# A helical minibinder against a DNA-repair methyltransferase

The starting design is a 63-residue minibinder that lays two helices against its target, a methylated-DNA--[protein]-cysteine S-methyltransferase from Actinomycetota.

Target sequence: MRVTRHPYQVEGWGVGELWLGDGRVVLAHDAPAPTPLRTPRGTPGAPTDTLAPELSRERDGFFEDLVQRLHRYFAGVPVSFAEVELDNAGTTPFQHAVADVLRHVPWGEVVTYGELAELAGYPRAARAAGTFCARNRFSLFLPCHRVVGAVGIGGYGSLGVAYKRRLLDLERHAAR

Starting design: QKLSEKERKEAEKKIKKLAKAFAKFEKRGNPRLVRRIMEYLLSQLPPEFRELFLKVFEEAKKR

Here is the predicted structure of the unmutated complex.
């Protein structure tokens, strides 16, 4: 599988990065965050012209579509990524089931970890659902920011609770 | 290929359990969430399991 890395910039949020396989599947997505050590896309001398000289323009369209949707997302426009193919989003039957449910939790909606596990068919597995969310490589594509604790917001990986709240506030504002 | 009788019975058990879980969530008053996830789930099921799911889902909503 040929892997390409695509940084993108969102004003007010920072730099995110998409990792694509064969121009058709998402391998990973880092949501935009302040990253002063990372250079913007379009740096002079960047190997963009050499990264995918063989790729068709239809594959370039896949990246452009995803980034356009990401820009719309951060502008507060409801978008869905539920149809986007994710590479190895889960390796066990439990993880596959949780990922399938999670990708379909709509903009502006939330579930608890217990509810996520129950909808996935594993009603006693709330802690395992939390671990799945903590290891999520596909920010926004698997919308784990929409999964909360029964009594509190819960965590959000290295980006932290403040980032999660910012995403939820963004979705509450647009949903109303 | 065709599922064995054991595999079919196991799949039916899982489908019934899921349908009851979805009915429970619809009763909590979030029909958009339930509808969205159900549409995806049903699109992934063979017709016979889809029919079973819907039958159990409707029955569970009535209690």
């Amino acid at each position: 599988m040929r892997v390409t890395r695509h940084p993108y910039q969102v004003e007010g949020w920072g730099v995110g990065e998409l990792w694509l396989g064969d121009g058709r599947v998402v391998l990973a997505h880092d949501a935009p965050a302040p990253t002063p050590l990372r250079t913007p896309r379009g740096t002079p001398g960047a190997p963009t012209d050499t990264l995918a000289p063989e790729l068709s323009r239809e594959r370039d369209g896949f990246f452009e579509d995803l980034v356009q949707r990401l820009h719309r997302y951060f502008a507060g426009v409801p978008v869905s990524f539920a149809e986007v193919e994710l590479d190895n989003a889960g390796t066990t039957p439990f993880q596959h089931a949780v990922a399938d449910v999670l990708r379909h939790v709509p903009w502006g909606e939330v579930v608890t970890y217990g509810e996520l596990a129950e909808l996935a068919g594993y009603p006693r597995a709330a802690r395992a659902a939390g671990t799945f969310c903590a290891r999520n490589r596909f920010s926004l594509f698997l919308p784990c920011h929409r999964v909360v604790g029964a009594v509190g917001i819960g965590g959000y990986g290295s980006l932290g609770v403040a980032y999660k709240r910012r995403l939820l506030d963004l979705e509450r504002h647009a949903a109303r | 290929q065709k599922l064995s009788e054991k595999e079919r019975k196991e799949a039916e058990k899982k489908i019934k359990k899921l349908a009851k879980a979805f009915a429970k969530f619809e009763k909590r008053g979030n029909p958009r969430l339930v509808r969205r996830i159900m549409e995806y789930l049903l699109s992934q099921l063979p017709p016979e399991f889809r029919e079973l799911f819907l039958k159990v889902f409707e029955e569970a909503k009535k209690r």

On the binder's first helix, Phe22 rests against target Leu119, and Phe25 covers target Glu115, Glu118 and Leu119. On the second, Leu33 meets target Val111 and Tyr40 meets target His104. All structures and outcomes here come from computation, not from an assay.

Each mutant is built on the baseline, the best design so far, and compared with it. Substitutions always refer to the binder.

## The first helix and its surroundings

F22I/F25A probably brings a loss in predicted affinity. Both binder phenylalanines lie against target Leu119, and Phe25 also reaches Glu115 and Glu118. The mutant cannot be placed reliably on the target. Smaller side chains plausibly leave this patch poorly covered, though the two effects cannot be separated.

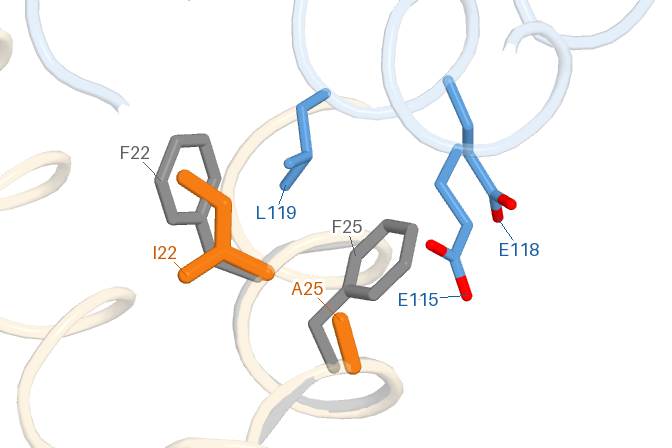
F22I/F25A laid onto the baseline pose near target Glu115, Glu118 and Leu119, with old side chains gray, new ones orange and target residues blue. In every panel, a dashed line is a polar contact in that particular model; a bond that most other predictions lack is treated as absent in the text.

In silico, the affinity of K14I declines relative to the baseline. Binder Lys14 has no persistent partner in the starting design, and the mutant's position is uncertain, so the contacts do not explain the loss.

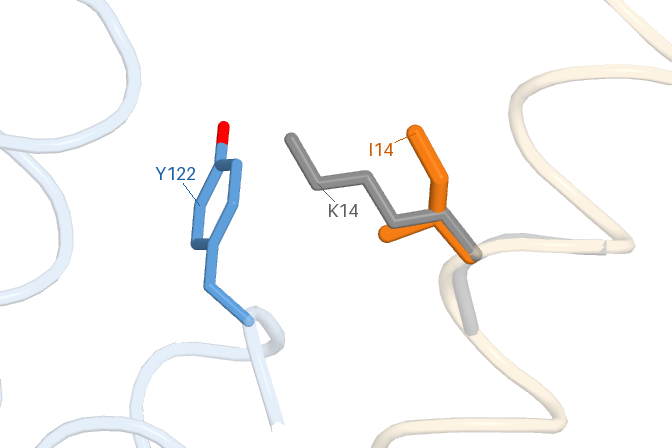
K14I laid onto the baseline pose near target Tyr122.

Against the target, K17F/K24I/I37V is predicted to perform worse than the baseline. Neither binder lysine has a steady contact, while Ile37, on the second helix, grazes target His104, Val105 and Leu119. No dependable pose emerges. The shorter valine may withdraw from that surface, or the new hydrophobic groups may find nothing to bury against.

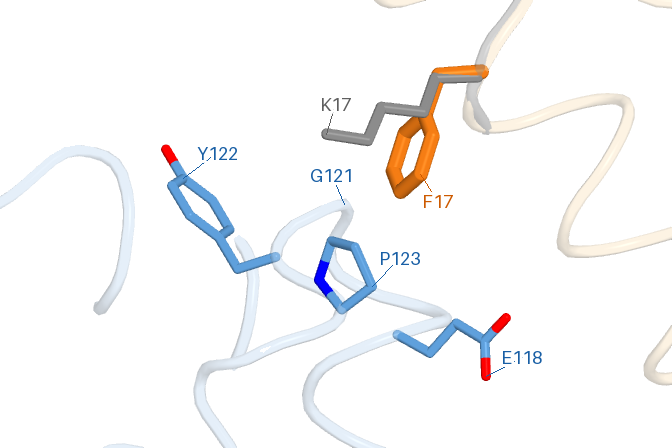
K17F laid onto the baseline pose near target Glu118, Gly121, Tyr122 and Pro123.

Bearing L18T, the binder is predicted to bind with about unchanged strength, and the baseline stays. Leucine and threonine both just brush target Leu119, which suggests that position 18 contributes little in this pose.

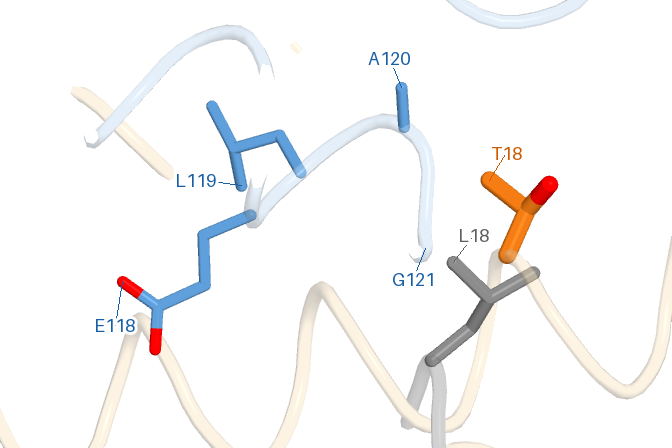
L18T beside target Glu118, Leu119, Ala120 and Gly121.

L18V/F22T/K24L weakens predicted affinity. In the baseline, binder Leu18 skims target Leu119, Phe22 presses against it, and Lys24 has no regular partner. The mutant has no trustworthy placement. Since position 18 tolerates the similarly sized threonine, the lost Phe22 ring is a reasonable suspect, but it is not isolated.

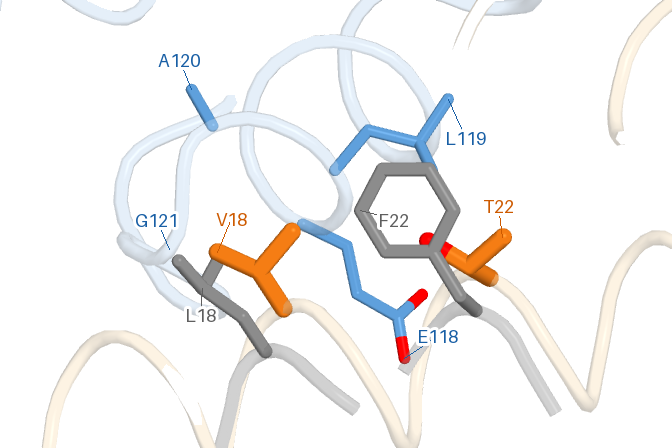
L18V and F22T near target Glu118, Leu119, Ala120 and Gly121.

## The connecting loop and the edge at target His104

Predicted binding by N30D resembles that of the baseline. Neither asparagine nor aspartate at this loop position holds a contact. Elsewhere, binder Lys17 gains target Tyr122, Phe22 gains Val101 and Tyr40 gains Ala82, but these bring no clear benefit and the substitution is not kept.

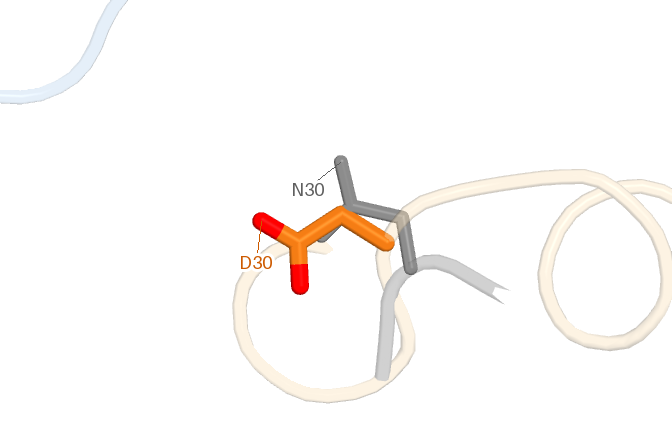
N30D, with the old binder laid onto the new pose and no target residue close enough to draw.

Q44N probably brings a large gain in predicted affinity, and it becomes the baseline. Binder Gln44 has no steady contact, whereas Asn44 lightly touches target Ala82 and His104, and binder Ile37 now settles against target Val105. Asparagine offers the same amide on a chain one carbon shorter, which may let the second helix seat better. Such light contacts only partly explain so large a gain.

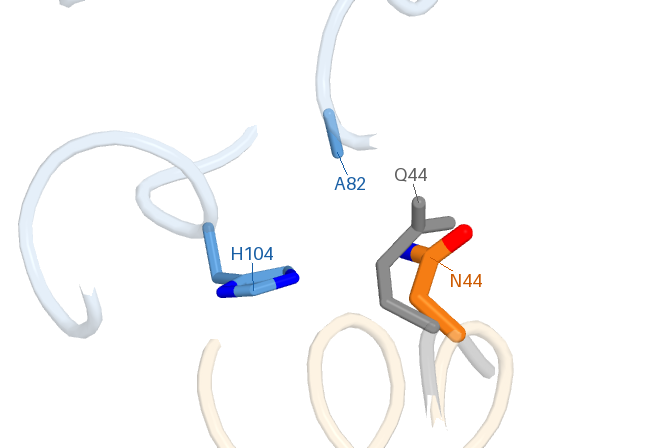
Q44N beside target Ala82 and His104, with the old binder laid onto the new pose.

## Opposite target residues 118 to 122

In silico, the affinity of A21F falls far below that of the new baseline. Binder Ala21 sits just off target Glu118, Leu119, Ala120 and Gly121, where a helix ends in a loop. With phenylalanine, no reliable pose is found. The likely reading is that a methyl group fits this close approach and a ring does not.

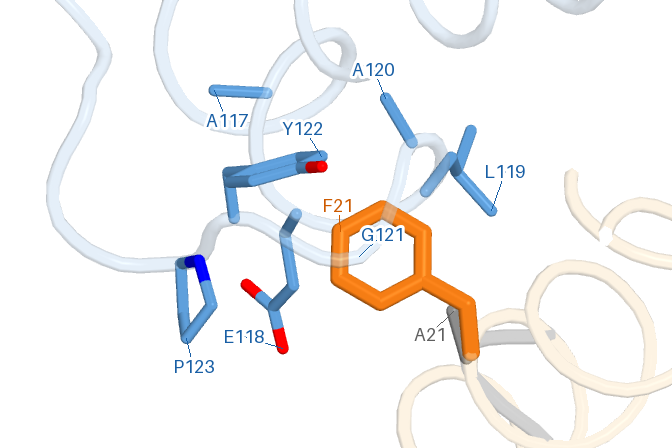
A21F laid onto the baseline pose near target residues Ala117 to Pro123.

Against the target, K17R/A21K/F22Y is predicted to perform far worse than the baseline. Beforehand, binder Lys17 lies against target Tyr122, Ala21 skirts residues 118 to 121, and Phe22 contacts Val101 and Leu119. The mutant's placement is unresolved. Crowding at position 21 would agree with A21F, though adding a hydroxyl beside Phe22's hydrophobic partners may also cost something.

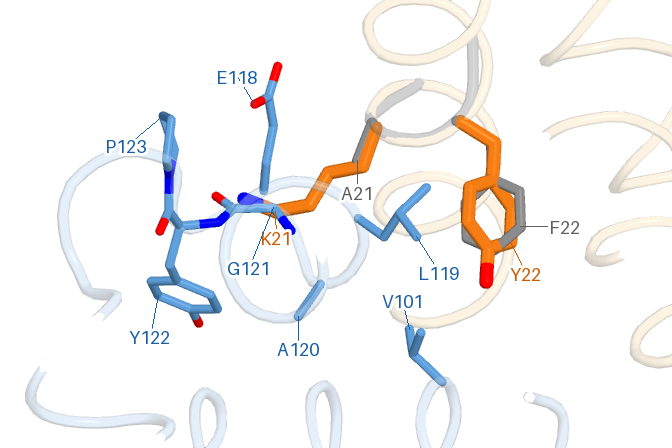
A21K and F22Y laid onto the baseline pose near target Val101 and Glu118 to Pro123.

## The second helix along target residues 104 to 109

Bearing R36Y, the binder is expected to bind much less strongly. Binder Arg36 lies along target Glu109 and forms a salt bridge with it, while the mutant yields no dependable pose. Tyrosine is neutral and less flexible, so loss of the charge pair is a plausible cause.

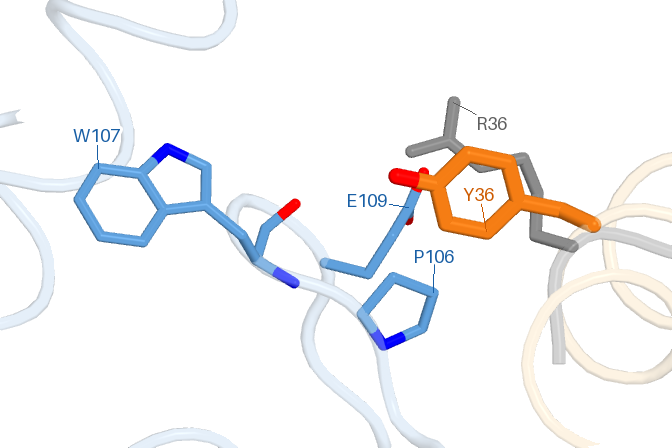
R36Y laid onto the baseline pose near target Pro106, Trp107 and Glu109.

R36D/I37F/Y40E greatly weakens predicted affinity. In the baseline, binder Arg36 pairs with target Glu109, and Ile37 fits against His104 and Val105. Binder Tyr40 hydrogen-bonds to target Ser80 and spreads over Ala82 and residues 104 to 106. The mutant cannot be positioned with confidence. Aspartate could repel Glu109 and phenylalanine could crowd the helix, but no single cause is established.

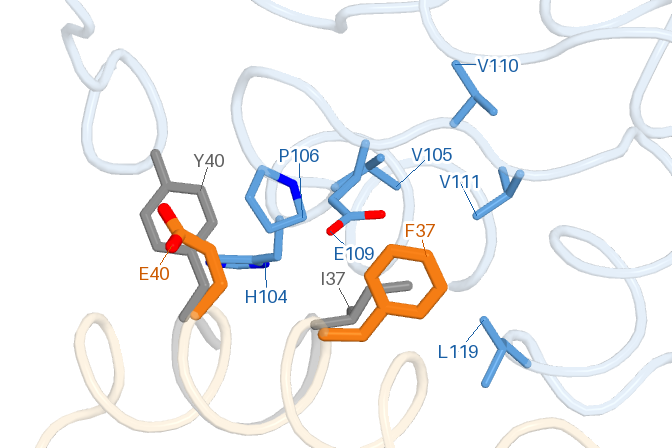
I37F and Y40E laid onto the baseline pose near target His104, Val105, Pro106 and Glu109.

Predicted binding by L41I trails far behind that of the baseline. Both isomers contact target His104, but binder Tyr40 loses its packing against target Ser80. Isoleucine branches closer to the backbone and may disturb how the helix sits, although the contacts change too little to explain the size of the loss.

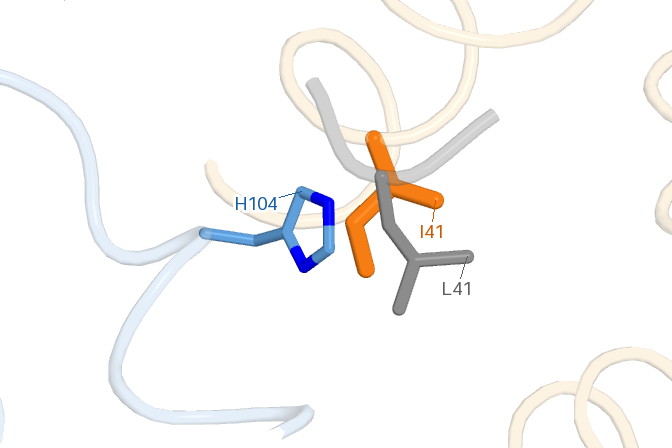
L41I beside target His104.

## Target Tyr122, Glu115 and the His104 backbone

K17R/N30R/Y40N probably brings a gain in predicted affinity, and all three substitutions pass into the baseline. Binder Arg17 keeps the contact that lysine makes with target Tyr122. Binder Asn30 only grazes target Glu115, while the longer, positive Arg30 lies against it and forms a salt bridge. Binder Asn40 gives up tyrosine's broad footprint and its bond to target Ser80, instead touching His104 and hydrogen-bonding to its backbone.

The new polar pairings may outweigh the lost surface, but the credit belongs to the set. The result also suggests that K17R was not the main liability in K17R/A21K/F22Y.

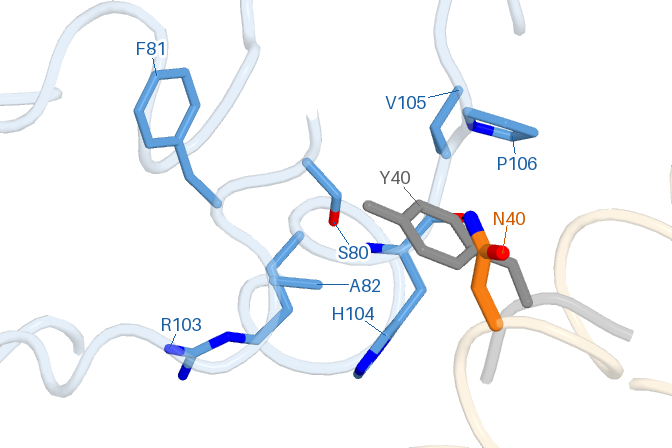
Y40N among target Ser80, Ala82, His104, Val105 and Pro106.

## Both helices around target Leu119 and Glu109

In silico, the affinity of L18A/R36Q drops far below the baseline's. Binder Leu18 now contacts target Ala120, whereas alanine holds no partner. Binder Gln36 keeps arginine's contact with target Pro106 but loses Glu109 and the salt bridge.

The pose shifts: binder Arg30 bonds to the target Val110 backbone and Leu33 gains Pro106, while Arg17 leaves Tyr122, Phe22 leaves Val101 and Phe25 leaves Glu118. As with R36Y, a need for positive charge at position 36 would fit, though Ala18 may share the blame.

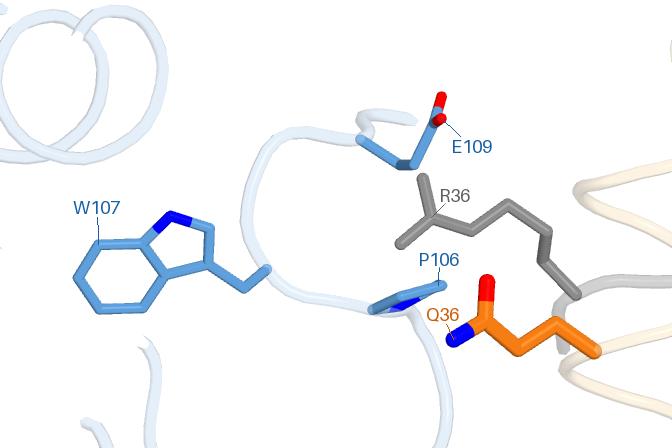
R36Q beside target Pro106, Trp107 and Glu109.

Against the target, F25W/L33D is predicted to perform far worse than the baseline. Binder Phe25 covers target Glu115, Glu118 and Leu119, and Leu33 lies against Glu109 and Val111. No reliable pose remains after the change. Aspartate would put a negative charge beside an acid and a hydrophobic residue, and tryptophan may be too broad for its site.

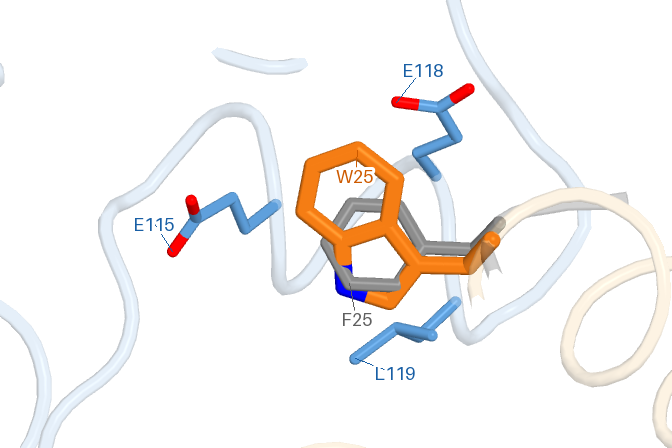
F25W beside target Glu115, Glu118 and Leu119.

Bearing A21V/F22Y/L33W, the binder is predicted to bind much less strongly. Binder Val21 adds target Glu118 to alanine's contact with Leu119. Binder Tyr22 keeps Leu119 and bonds to its backbone but loses Val101. Binder Trp33 extends beyond leucine's partners to target Val105, Pro106 and Leu119.

The binder moves, gaining salt bridges from Lys24 to target Glu118 and from Arg28 to Glu115, and a contact from Ile37 to Val101. Meanwhile Arg17 loses target Tyr122, Leu18 loses Ala120 and Arg30 loses its packing against Glu115. The added bulk seems to displace the helices, so the new contacts come at the expense of existing ones.

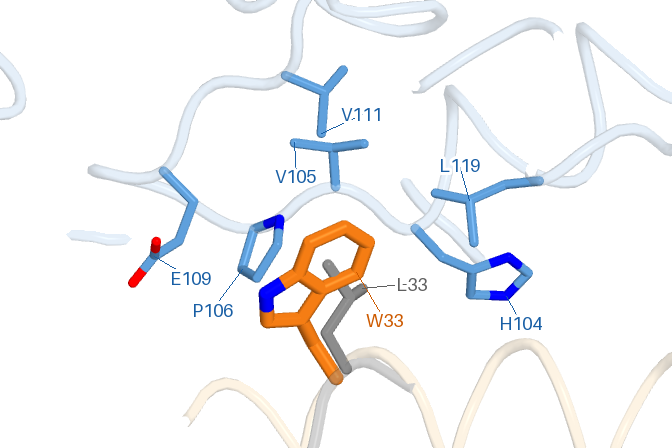
L33W near target Val105, Pro106, Glu109, Val111 and Leu119, with the old binder laid onto the new pose.

## The first helix along target residues 96 to 101

Q1R/L18I improves predicted affinity, and both substitutions are carried forward. Position 1 has no steady contact as either glutamine or arginine. At position 18, leucine's contact with target Ala120 gives way to isoleucine's contacts with Ala97 and Val101. Binder Lys14 also comes to lie against target His96, Ala97 and Asp100, with which it forms a salt bridge. Isoleucine's shape may suit this hydrophobic patch and help seat the helix, though an effect of Arg1 cannot be excluded.

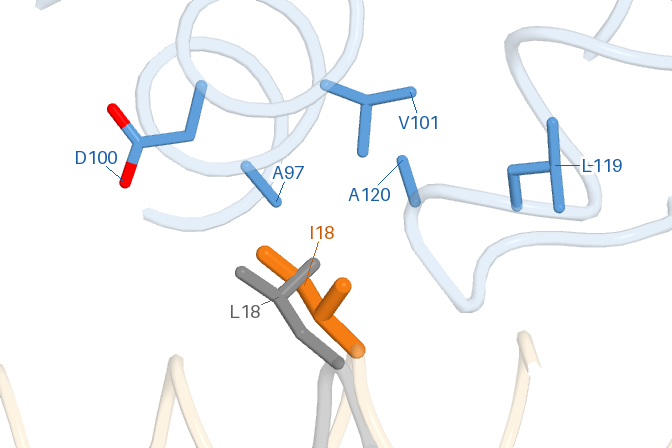
L18I among target Ala97, Asp100, Val101, Leu119 and Ala120.

Predicted binding by K14E/F22L/R30K falls far short of the baseline. Binder Glu14 loses lysine's contacts with target His96, Ala97 and Asp100 and merely brushes Gly121. Binder Leu22 still meets target Leu119, and Lys30 keeps the Glu115 salt bridge while bonding to the Val110 backbone.

The pose shifts, with new salt bridges from binder Lys24 to target Glu118 and Arg28 to Glu115, and a bond from Arg32 to the Trp107 backbone. However, binder Arg17 leaves target Tyr122, and Ile18 leaves Ala97 and Val101. Charge reversal opposite Asp100 is a plausible cause, though it is not tested alone.

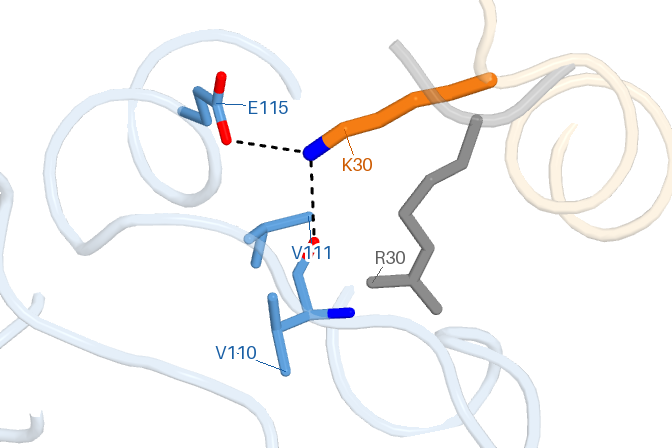
R30K near target Val110, Val111 and Glu115, with the old binder laid onto the new pose.

## What the target asks of a binder

The best design is Q1R/K17R/L18I/N30R/Y40N/Q44N. It is predicted to bind far better than the start, through a confidently modelled interface.

Final design: RKLSEKERKEAEKKIKRIAKAFAKFEKRGRPRLVRRIMENLLSNLPPEFRELFLKVFEEAKKR

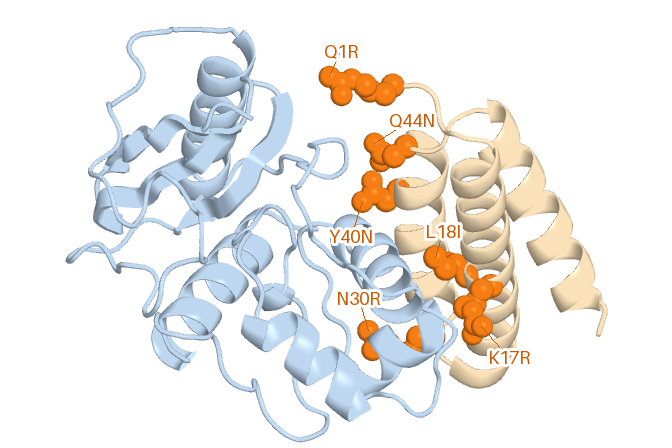
The final complex, with the target pale blue, the binder pale orange and side chains that differ from the start as orange spheres.

The predictions favor a hydrophobic center of closely fitted side chains. Binder Phe22 and Phe25 cover target Leu119, with a small Ala21 alongside. Binder Ile18 meets target Ala97 and Val101, Leu33 meets Val111, Ile37 meets His104 and Val105, and Leu41 meets His104.

Around this center, they favor positive side chains facing the target's acids: Lys14 to Asp100, Arg30 to Glu115 and Arg36 to Glu109. Binder Arg17 lies against target Tyr122 and bonds to the Gly121 backbone. Beside target His104, short amides at binder positions 40 and 44 are favored.

The clearest things to avoid, each tested alone, are a large ring at position 21, tyrosine in place of Arg36, and isoleucine in place of Leu41 or Lys14. Combined substitutions also argue, less directly, against shrinking the two phenylalanines, enlarging position 33, or placing acids at 14, 33 or 36. Across these predictions, added bulk and new salt bridges do not pay when they move the helices off the contacts they already hold.